# Recognizing a mixed surface on the mRNA interferase EndoA

The site on the mRNA interferase EndoA posed a problem of mixed chemistry. A helix set nonpolar side chains among charged ones, while neighboring loops and strands offered aromatic rings and hydrogen-bonding groups. A partner had to cover the oily surface without stranding polar groups away from water.

Target sequence: MDDKAKKLARWFCVKMYLQEKHENNNFRNWFTVRGDIYTCHFGENIGDEKCGIGRPVLIVSADNINRKSGNVIVVTLSKNIKWEDPITKRKLKYDTHYVLKKSKYPQLAFDSAVQCEDIRVVSKARLGQYICSVDLATDMKQIKKRLKSALQL

Starting minibinder, 81 residues: GKLEEIDRLGEEMMREVDAASARRLIEYDKAVKALLEGRGLNLSEEDKEEVREIVEESVELFRSMEYTGIERNVRYLKERV

Structure prediction before any mutation:
Amino acid sequence: MDDKAKKLARWFCVKMYLQEKHENNNFRNWFTVRGDIYTCHFGENIGDEKCGIGRPVLIVSADNINRKSGNVIVVTLSKNIKWEDPITKRKLKYDTHYVLKKSKYPQLAFDSAVQCEDIRVVSKARLGQYICSVDLATDMKQIKKRLKSALQL
Amino acid sequence: GKLEEIDRLGEEMMREVDAASARRLIEYDKAVKALLEGRGLNLSEEDKEEVREIVEESVELFRSMEYTGIERNVRYLKERV
Repeated sequence: MDDKAKKLARWFCVKMYLQEKHENNNFRNWFTVRGDIYTCHFGENIGDEKCGIGRPVLIVSADNINRKSGNVIVVTLSKNIKWEDPITKRKLKYDTHYVLKKSKYPQLAFDSAVQCEDIRVVSKARLGQYICSVDLATDMKQIKKRLKSALQL
Repeated sequence: GKLEEIDRLGEEMMREVDAASARRLIEYDKAVKALLEGRGLNLSEEDKEEVREIVEESVELFRSMEYTGIERNVRYLKERV
């Protein structure tokens, strides 16, 4: 079977699975945790066509929302870290970004910029594989500051 | 006590995931083959085996994701006891 047909087969599996998850309200009882990083399947951005593979996202919604809602609020991670000066790499280009180091979070494939301005509400059904959890005492406090900056709170 | 009940519920949810995974293997294999044929593909026996392999990989990925979610929920609930 050619590559186009194989990609279509994988997409059919993902589509059937996501439809099944959406129709089954038991997913409202799935507890996601603020500070968790998952892969996420964006509908408009399923460009890779691989089953379960998507862009990493960080859950930023409060746990009382995470407990009772079928949706979560996330921000995206990017391996493409934007520096003010790419040679020195001392200061990030955007004050709404925060870097998570692979040395601290080895489950990340790359050092990653948390893009706190890229805020999205997503269905839990779109969440794929758990990657890791951000340290709430240190990194999440810094991420909170960037979220506040992004929203002028 | 409550810790043992949380573990038992987690185990029950995992068994439900396994049962759903077994059903998905059968249903997705049939549905994918039918959808590809409906688009005008003539599936050889080799093509049908490739579809089965794709379905198996996909269902196992979904099973793994659901297991991870259950494990996280069990840990969270036990921390609150």

Nothing was tested at the bench, and every structure and effect on binding came from a model. In each round, a script made changes to the best design so far, called the incumbent.

## Round 1: L43M

Next to the incumbent, the L43M variant was predicted to bind equally well. L43, in a binder loop, had only grazed the target's M1, and methionine made no lasting contact. The position seemed peripheral, and the starting design stayed.

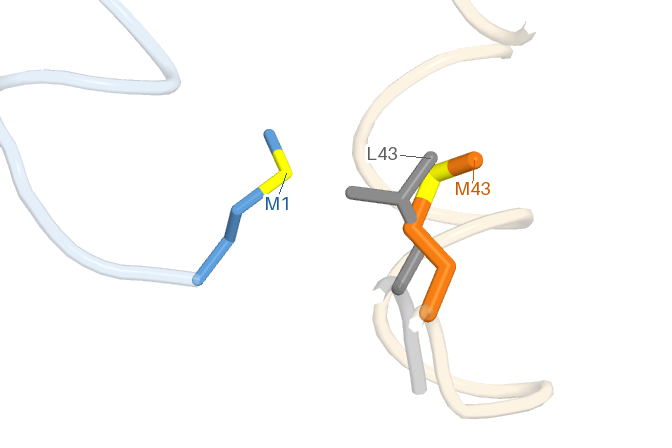
L43M near the target's M1, with the old side chain gray, the new one orange and target residues blue. Each close-up shows one of several predicted models, with close polar atoms joined by dashes; the discussion ignores those that don't recur across predictions.

## Round 2: A31M and R72Q

Carrying A31M and R72Q, the binder formed a modelled interaction that matched the incumbent's. In its first helix, methionine met the target's M16 as alanine had. In its second, glutamine rested against the target's Q129, giving up arginine's salt bridge to D36, hydrogen bond to S133 and contact with Y130. The contacts did not explain why those losses were tolerated. Neither change was kept.

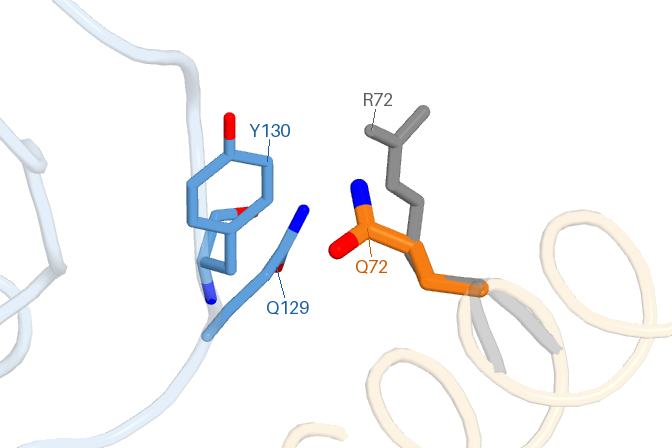
R72Q beside the target's Q129 and Y130, with the old binder laid onto the new pose.

## Round 3: L35G

With L35G in place, the binder appeared in the model to match the incumbent. Leucine, in the first helix, had lain against the target's F12, which glycine scarcely reached. That nonpolar contact seemed dispensable, but the tie left leucine in place.

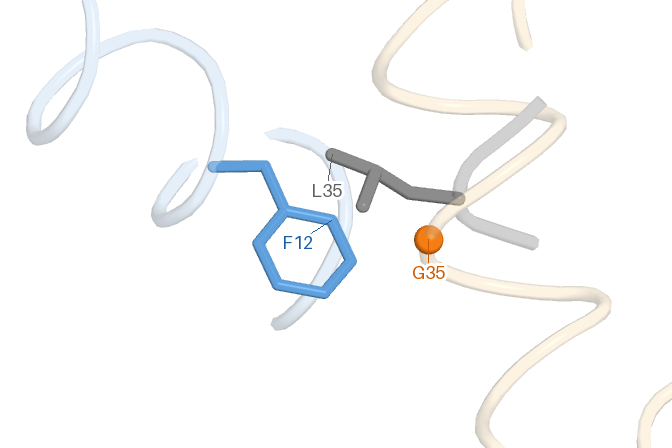
L35G beside the target's F12.

## Round 4: L35I and F62Y

The variant with L35I and F62Y was predicted to bind as well as the incumbent. Isoleucine kept the contact with the target's F12. In the binder's second helix, tyrosine preserved phenylalanine's contacts with the target's C13, V14, Y17 and C51 and added a hydrogen bond to the V14 backbone. Binder residues V32 and L36 lost touch with F12, and the pair was set aside.

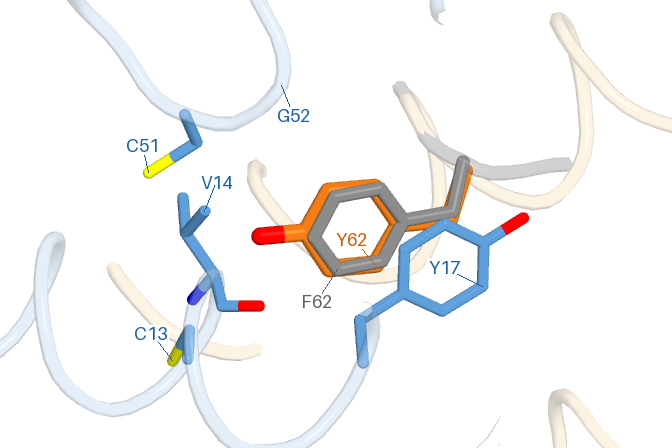
F62Y among the target's C13, V14, Y17, C51 and G52.

## Round 5: D47N

Carrying D47N, the binder equalled the incumbent in computed affinity. Aspartate, in the second helix, had hydrogen-bonded to the backbone of the target's M1; asparagine merely touched that residue. A new salt bridge from the binder's E50 to the target's K6 may have compensated. Aspartate stayed.

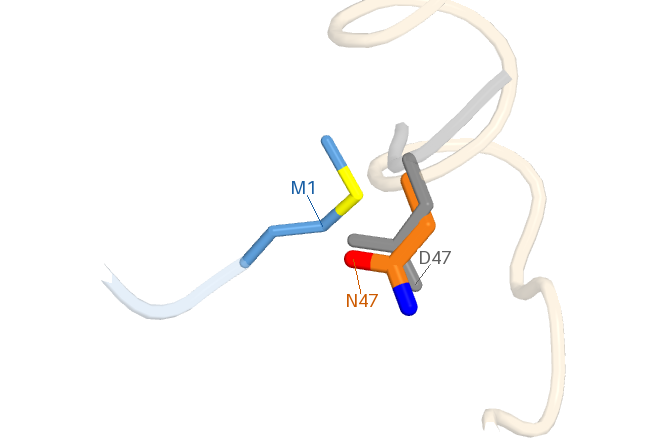
D47N beside the target's M1.

## Round 6: F62E

With F62E in place, the binder was predicted to fall far short of the incumbent. The model gave no reliable bound arrangement, so the new contacts could not be read. Phenylalanine had covered the target's C13, V14, Y17 and C51, and a carboxylate there would probably shed water without finding a countercharge. The change was discarded.

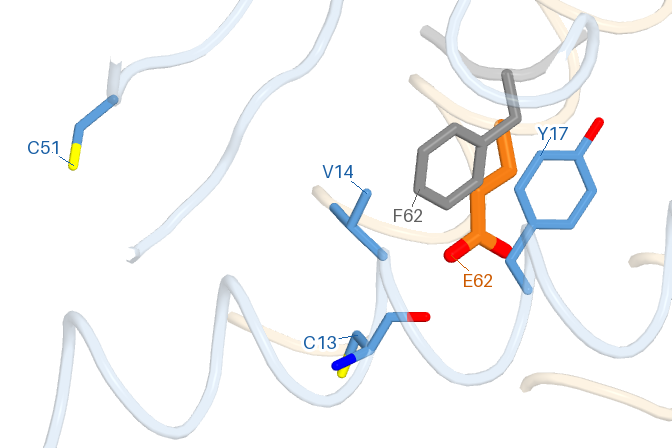
F62E with the target's C13, V14, Y17 and C51.

## Round 7: L61Q and T68S

Next to the incumbent, the variant with L61Q and T68S was predicted to bind better. Both lay in the second helix. Leucine had touched the target's C51, whereas glutamine found no consistent partner. Serine exchanged threonine's contact with the target's Y130 for hydrogen bonds to Q129 and the Y130 backbone, and the binder's R75 also bonded to Y130. The smaller side chain may have let its hydroxyl approach this loop more easily, although neither change was tried alone. The pair became part of the incumbent.

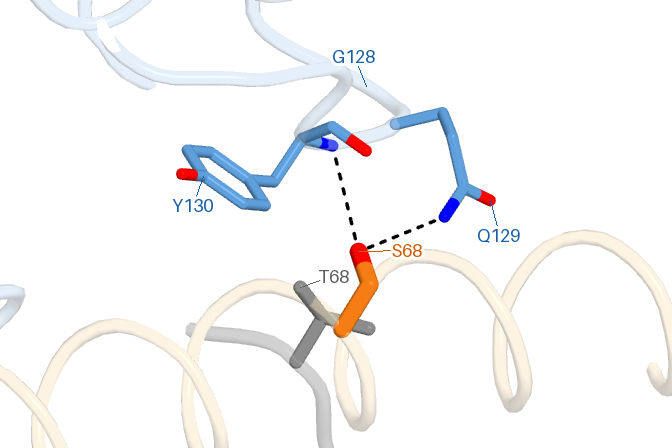
T68S beside the target's G128, Q129 and Y130.

## Round 8: A31L and V55I

Carrying A31L and V55I, the binder formed a weaker modelled interaction than the incumbent. Leucine kept alanine's contact with the target's M16, and isoleucine, in the second helix, pressed against C13, which valine had only brushed. However, the binder's S68 lost its bond to the target's Y130 backbone. Added bulk may have shifted the fit, but neither change could be singled out, and both were dropped.

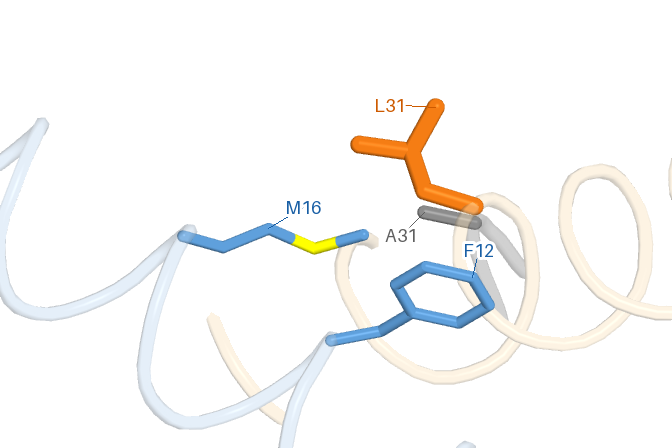
A31L beside the target's F12 and M16.

## Round 9: L35W and E66I

With L35W and E66I in place, the binder appeared in the model to match the incumbent. Tryptophan extended leucine's reach from the target's F12 to L8 and W11. Isoleucine, in the second helix, still touched the target's Y17 but could not reproduce glutamate's hydrogen bond to it. Either the effects cancelled or both were small, and neither change was retained.

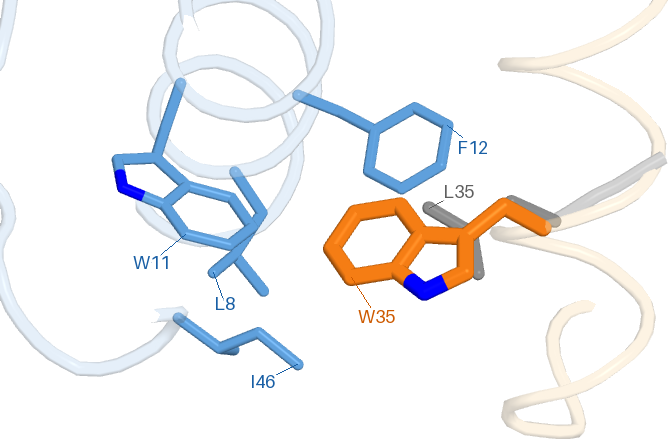
L35W among the target's L8, W11, F12 and I46.

## Round 10: E50K

The E50K variant was predicted to bind worse than the incumbent. Glutamate, in the second helix, had hydrogen-bonded to the backbone of the target's M1. Lysine lost that bond and placed a positive charge beside the target's K6. Repulsion was a plausible cause, though the binder's distant S68 also lost its backbone bond. Glutamate stayed.

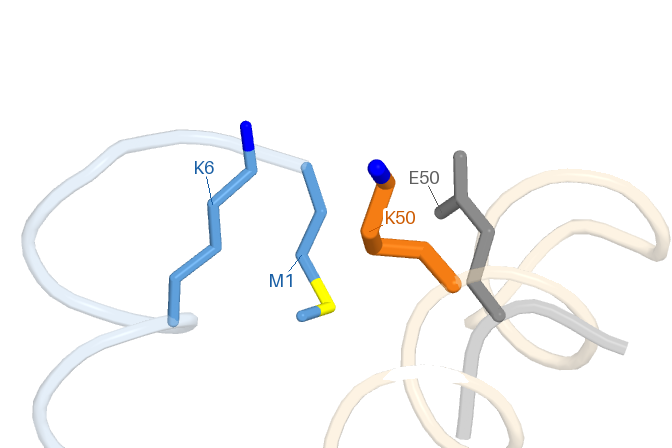
E50K near the target's M1 and K6.

## Round 11: I70G and R72Y

Carrying I70G and R72Y, the binder had a lower computed affinity than the incumbent. Glycine removed a glancing contact with the target's W30. Tyrosine hardly reached the target's Y130 and lacked arginine's salt bridge to D36 and hydrogen bond to S133. Those losses may have mattered, but glycine could also have loosened the second helix. Both changes were rejected.

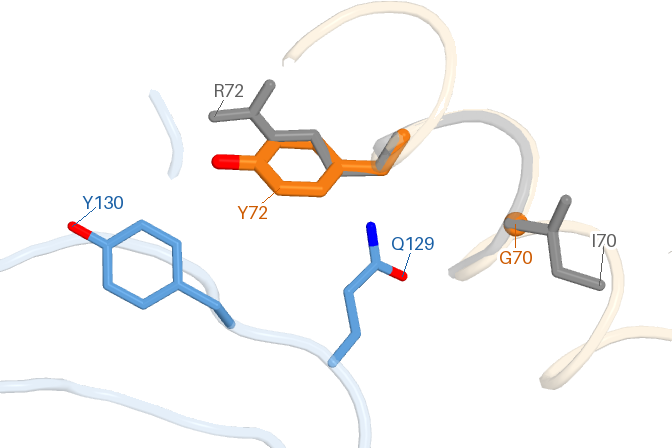
R72Y and I70G with the target's Q129 and Y130, the old binder laid onto the new pose.

## Round 12: R24K and L36F

With R24K and L36F in place, the binder was predicted to underperform the incumbent. In the first helix, lysine preserved arginine's contact with the target's Y17 and salt bridge to E20, while phenylalanine engaged M1, L8, A9 and F12 more fully than leucine had. Yet the binder's R23 lost its own bridge to E20, and S68 its backbone bond. Local gains may have disturbed the wider fit, and the pair was dropped.

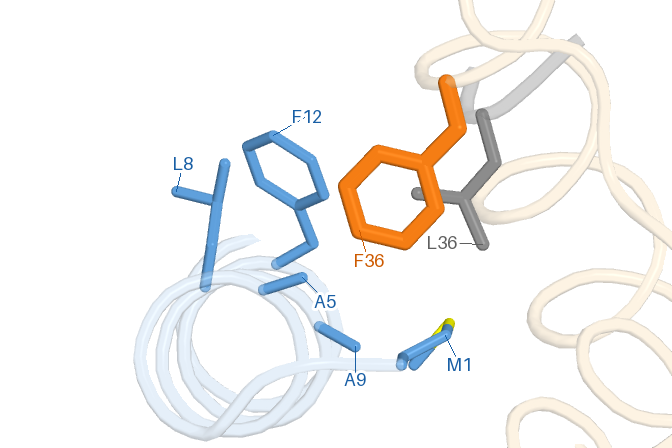
L36F among the target's M1, A5, L8, A9 and F12.

## Round 13: G69I

Next to the incumbent, the G69I variant was predicted to bind far better. Glycine, in the second helix, had made only faint contact with the target's W30, Y38 and Y130. Isoleucine settled against W30 and Y38, and the binder's R75 gained contact with Y130. The branched hydrocarbon probably filled a gap and shielded the aromatic rings from water; replacing glycine may also have steadied the helix. This variant became the incumbent.

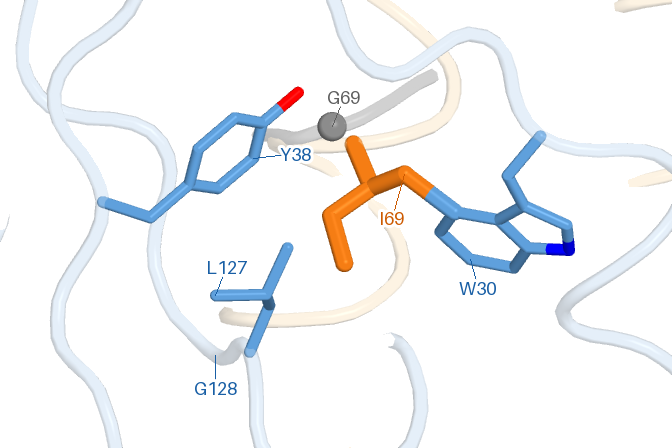
G69I among the target's W30, Y38, L127 and G128.

## Round 14: R72N

Carrying R72N, the binder formed a far weaker modelled interaction than the incumbent. Asparagine still touched the target's Y130, but a neutral hydrogen bond replaced the salt bridge to D36, and the binder's R75 lost its hold on Y130. Arginine's reach and charge seemed important here, so it stayed. Glutamine had been tolerated earlier, alongside A31M, which suggested that the need depended on the surrounding design.

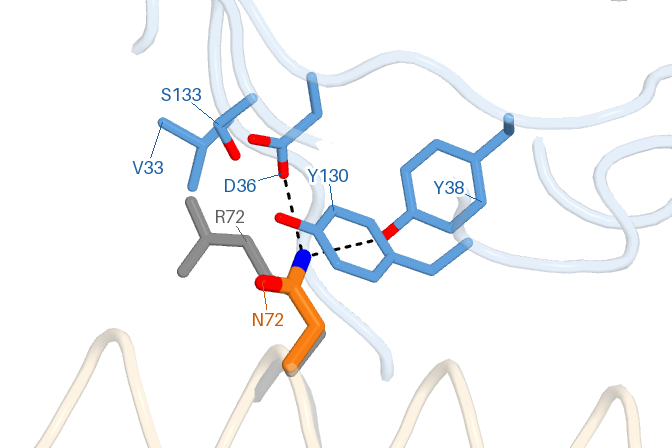
R72N among the target's V33, D36, Y38, Y130 and S133.

## Round 15: F62Y

With F62Y alone, the binder appeared in the model to match the incumbent. The ring retained its contacts with the target's C13, V14 and Y17, and the hydroxyl again bonded to the V14 backbone. That bond may only have repaid the cost of leaving water. Phenylalanine stayed.

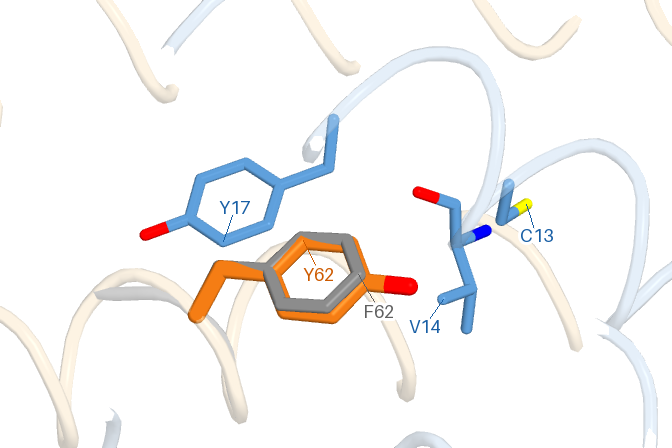
F62Y beside the target's C13, V14 and Y17.

## Round 16: M65E

The M65E variant was predicted to bind better than the incumbent. Glutamate, in the second helix, kept methionine's contacts with the target's G128 and Q129 and added a hydrogen bond to H41. The binder's E57 also gained a salt bridge to the target's R10. Here a carboxylate had a polar partner, which probably distinguished this position from 62. The change was carried forward.

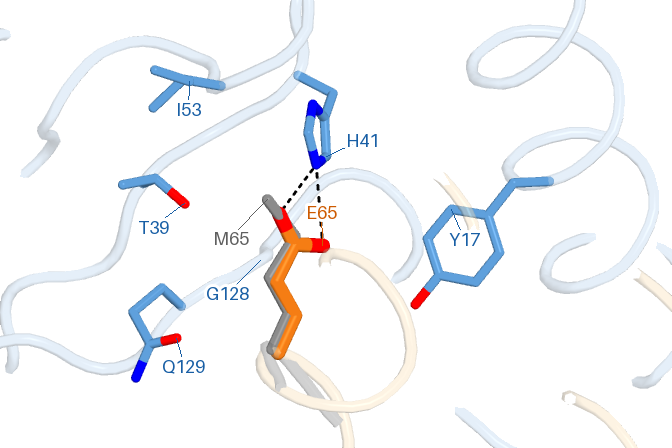
M65E among the target's Y17, T39, H41, I53, G128 and Q129.

## Round 17: Q61V

Carrying Q61V, the binder matched the incumbent in computed affinity. Glutamine had by then acquired a hydrogen bond to the backbone of the target's G52, whereas valine only skimmed C51, G52 and I53. The bridge from the binder's E57 to the target's R10 also disappeared. Neither interaction seemed essential, and the incumbent stood.

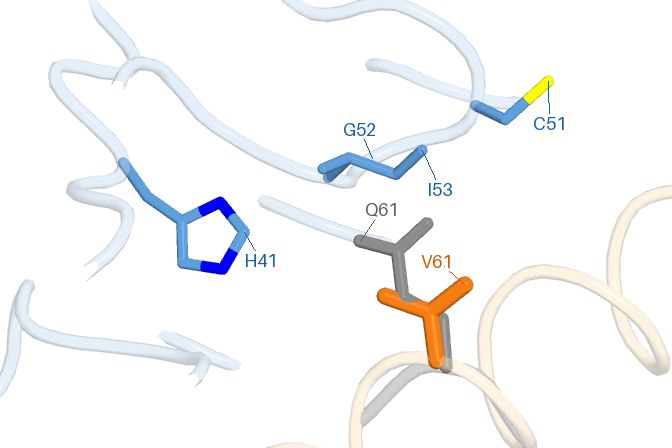
Q61V near the target's H41, C51, G52 and I53.

## Round 18: L35A and V55S

With L35A and V55S in place, the binder was predicted to equal the incumbent. Alanine still met the target's F12, and serine, like valine, only brushed C13. Little contact was lost by shrinking these side chains, and neither change was adopted.

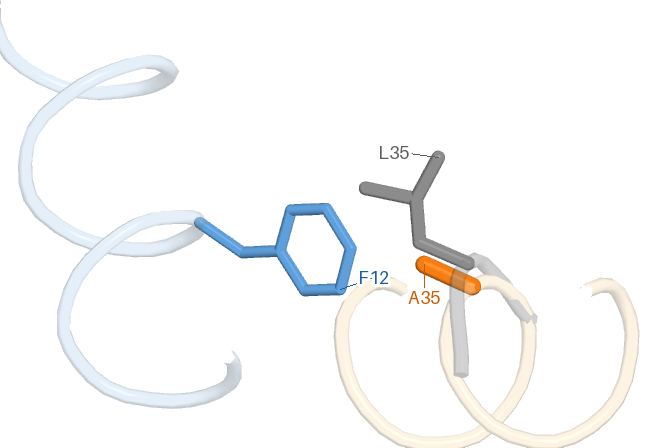
L35A beside the target's F12.

## What the target asked of a binder

The best design carried L61Q, T68S, G69I and M65E. It had a confidently modelled interface and was predicted to bind far better than the starting design.

Final sequence: GKLEEIDRLGEEMMREVDAASARRLIEYDKAVKALLEGRGLNLSEEDKEEVREIVEESVEQFRSEEYSIIERNVRYLKERV

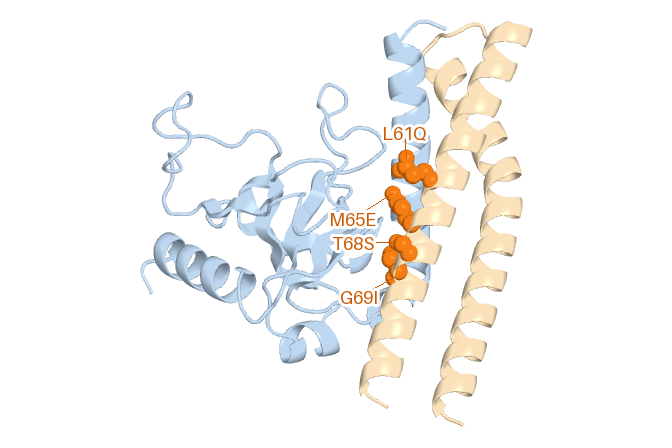
The final complex, with the target pale blue, the binder pale orange and side chains that differ from the start as orange spheres.

The predictions favored a second helix that matched each patch's chemistry. Binder position 62 called for an aromatic ring against the target's C13, V14 and Y17, and position 69 for a nonpolar side chain against W30 and Y38. Nearby, the model preferred glutamate at 65 toward the target's H41 and, in the later designs, arginine at 72 toward D36. Serine at 68 suited the target's Q129 and Y130, though its benefit was never separated from that of L61Q.

The first helix covered the target's F12, M16, Y17 and E20, but enlarging its side chains brought no predicted gain, and binder position 35 accepted everything tried from glycine to tryptophan. The predictions argued against a carboxylate at 62, a positive charge at 50 beside the target's K6, and a short neutral residue at 72. They favored filling the aromatic gap and pairing polar groups over simply adding contact.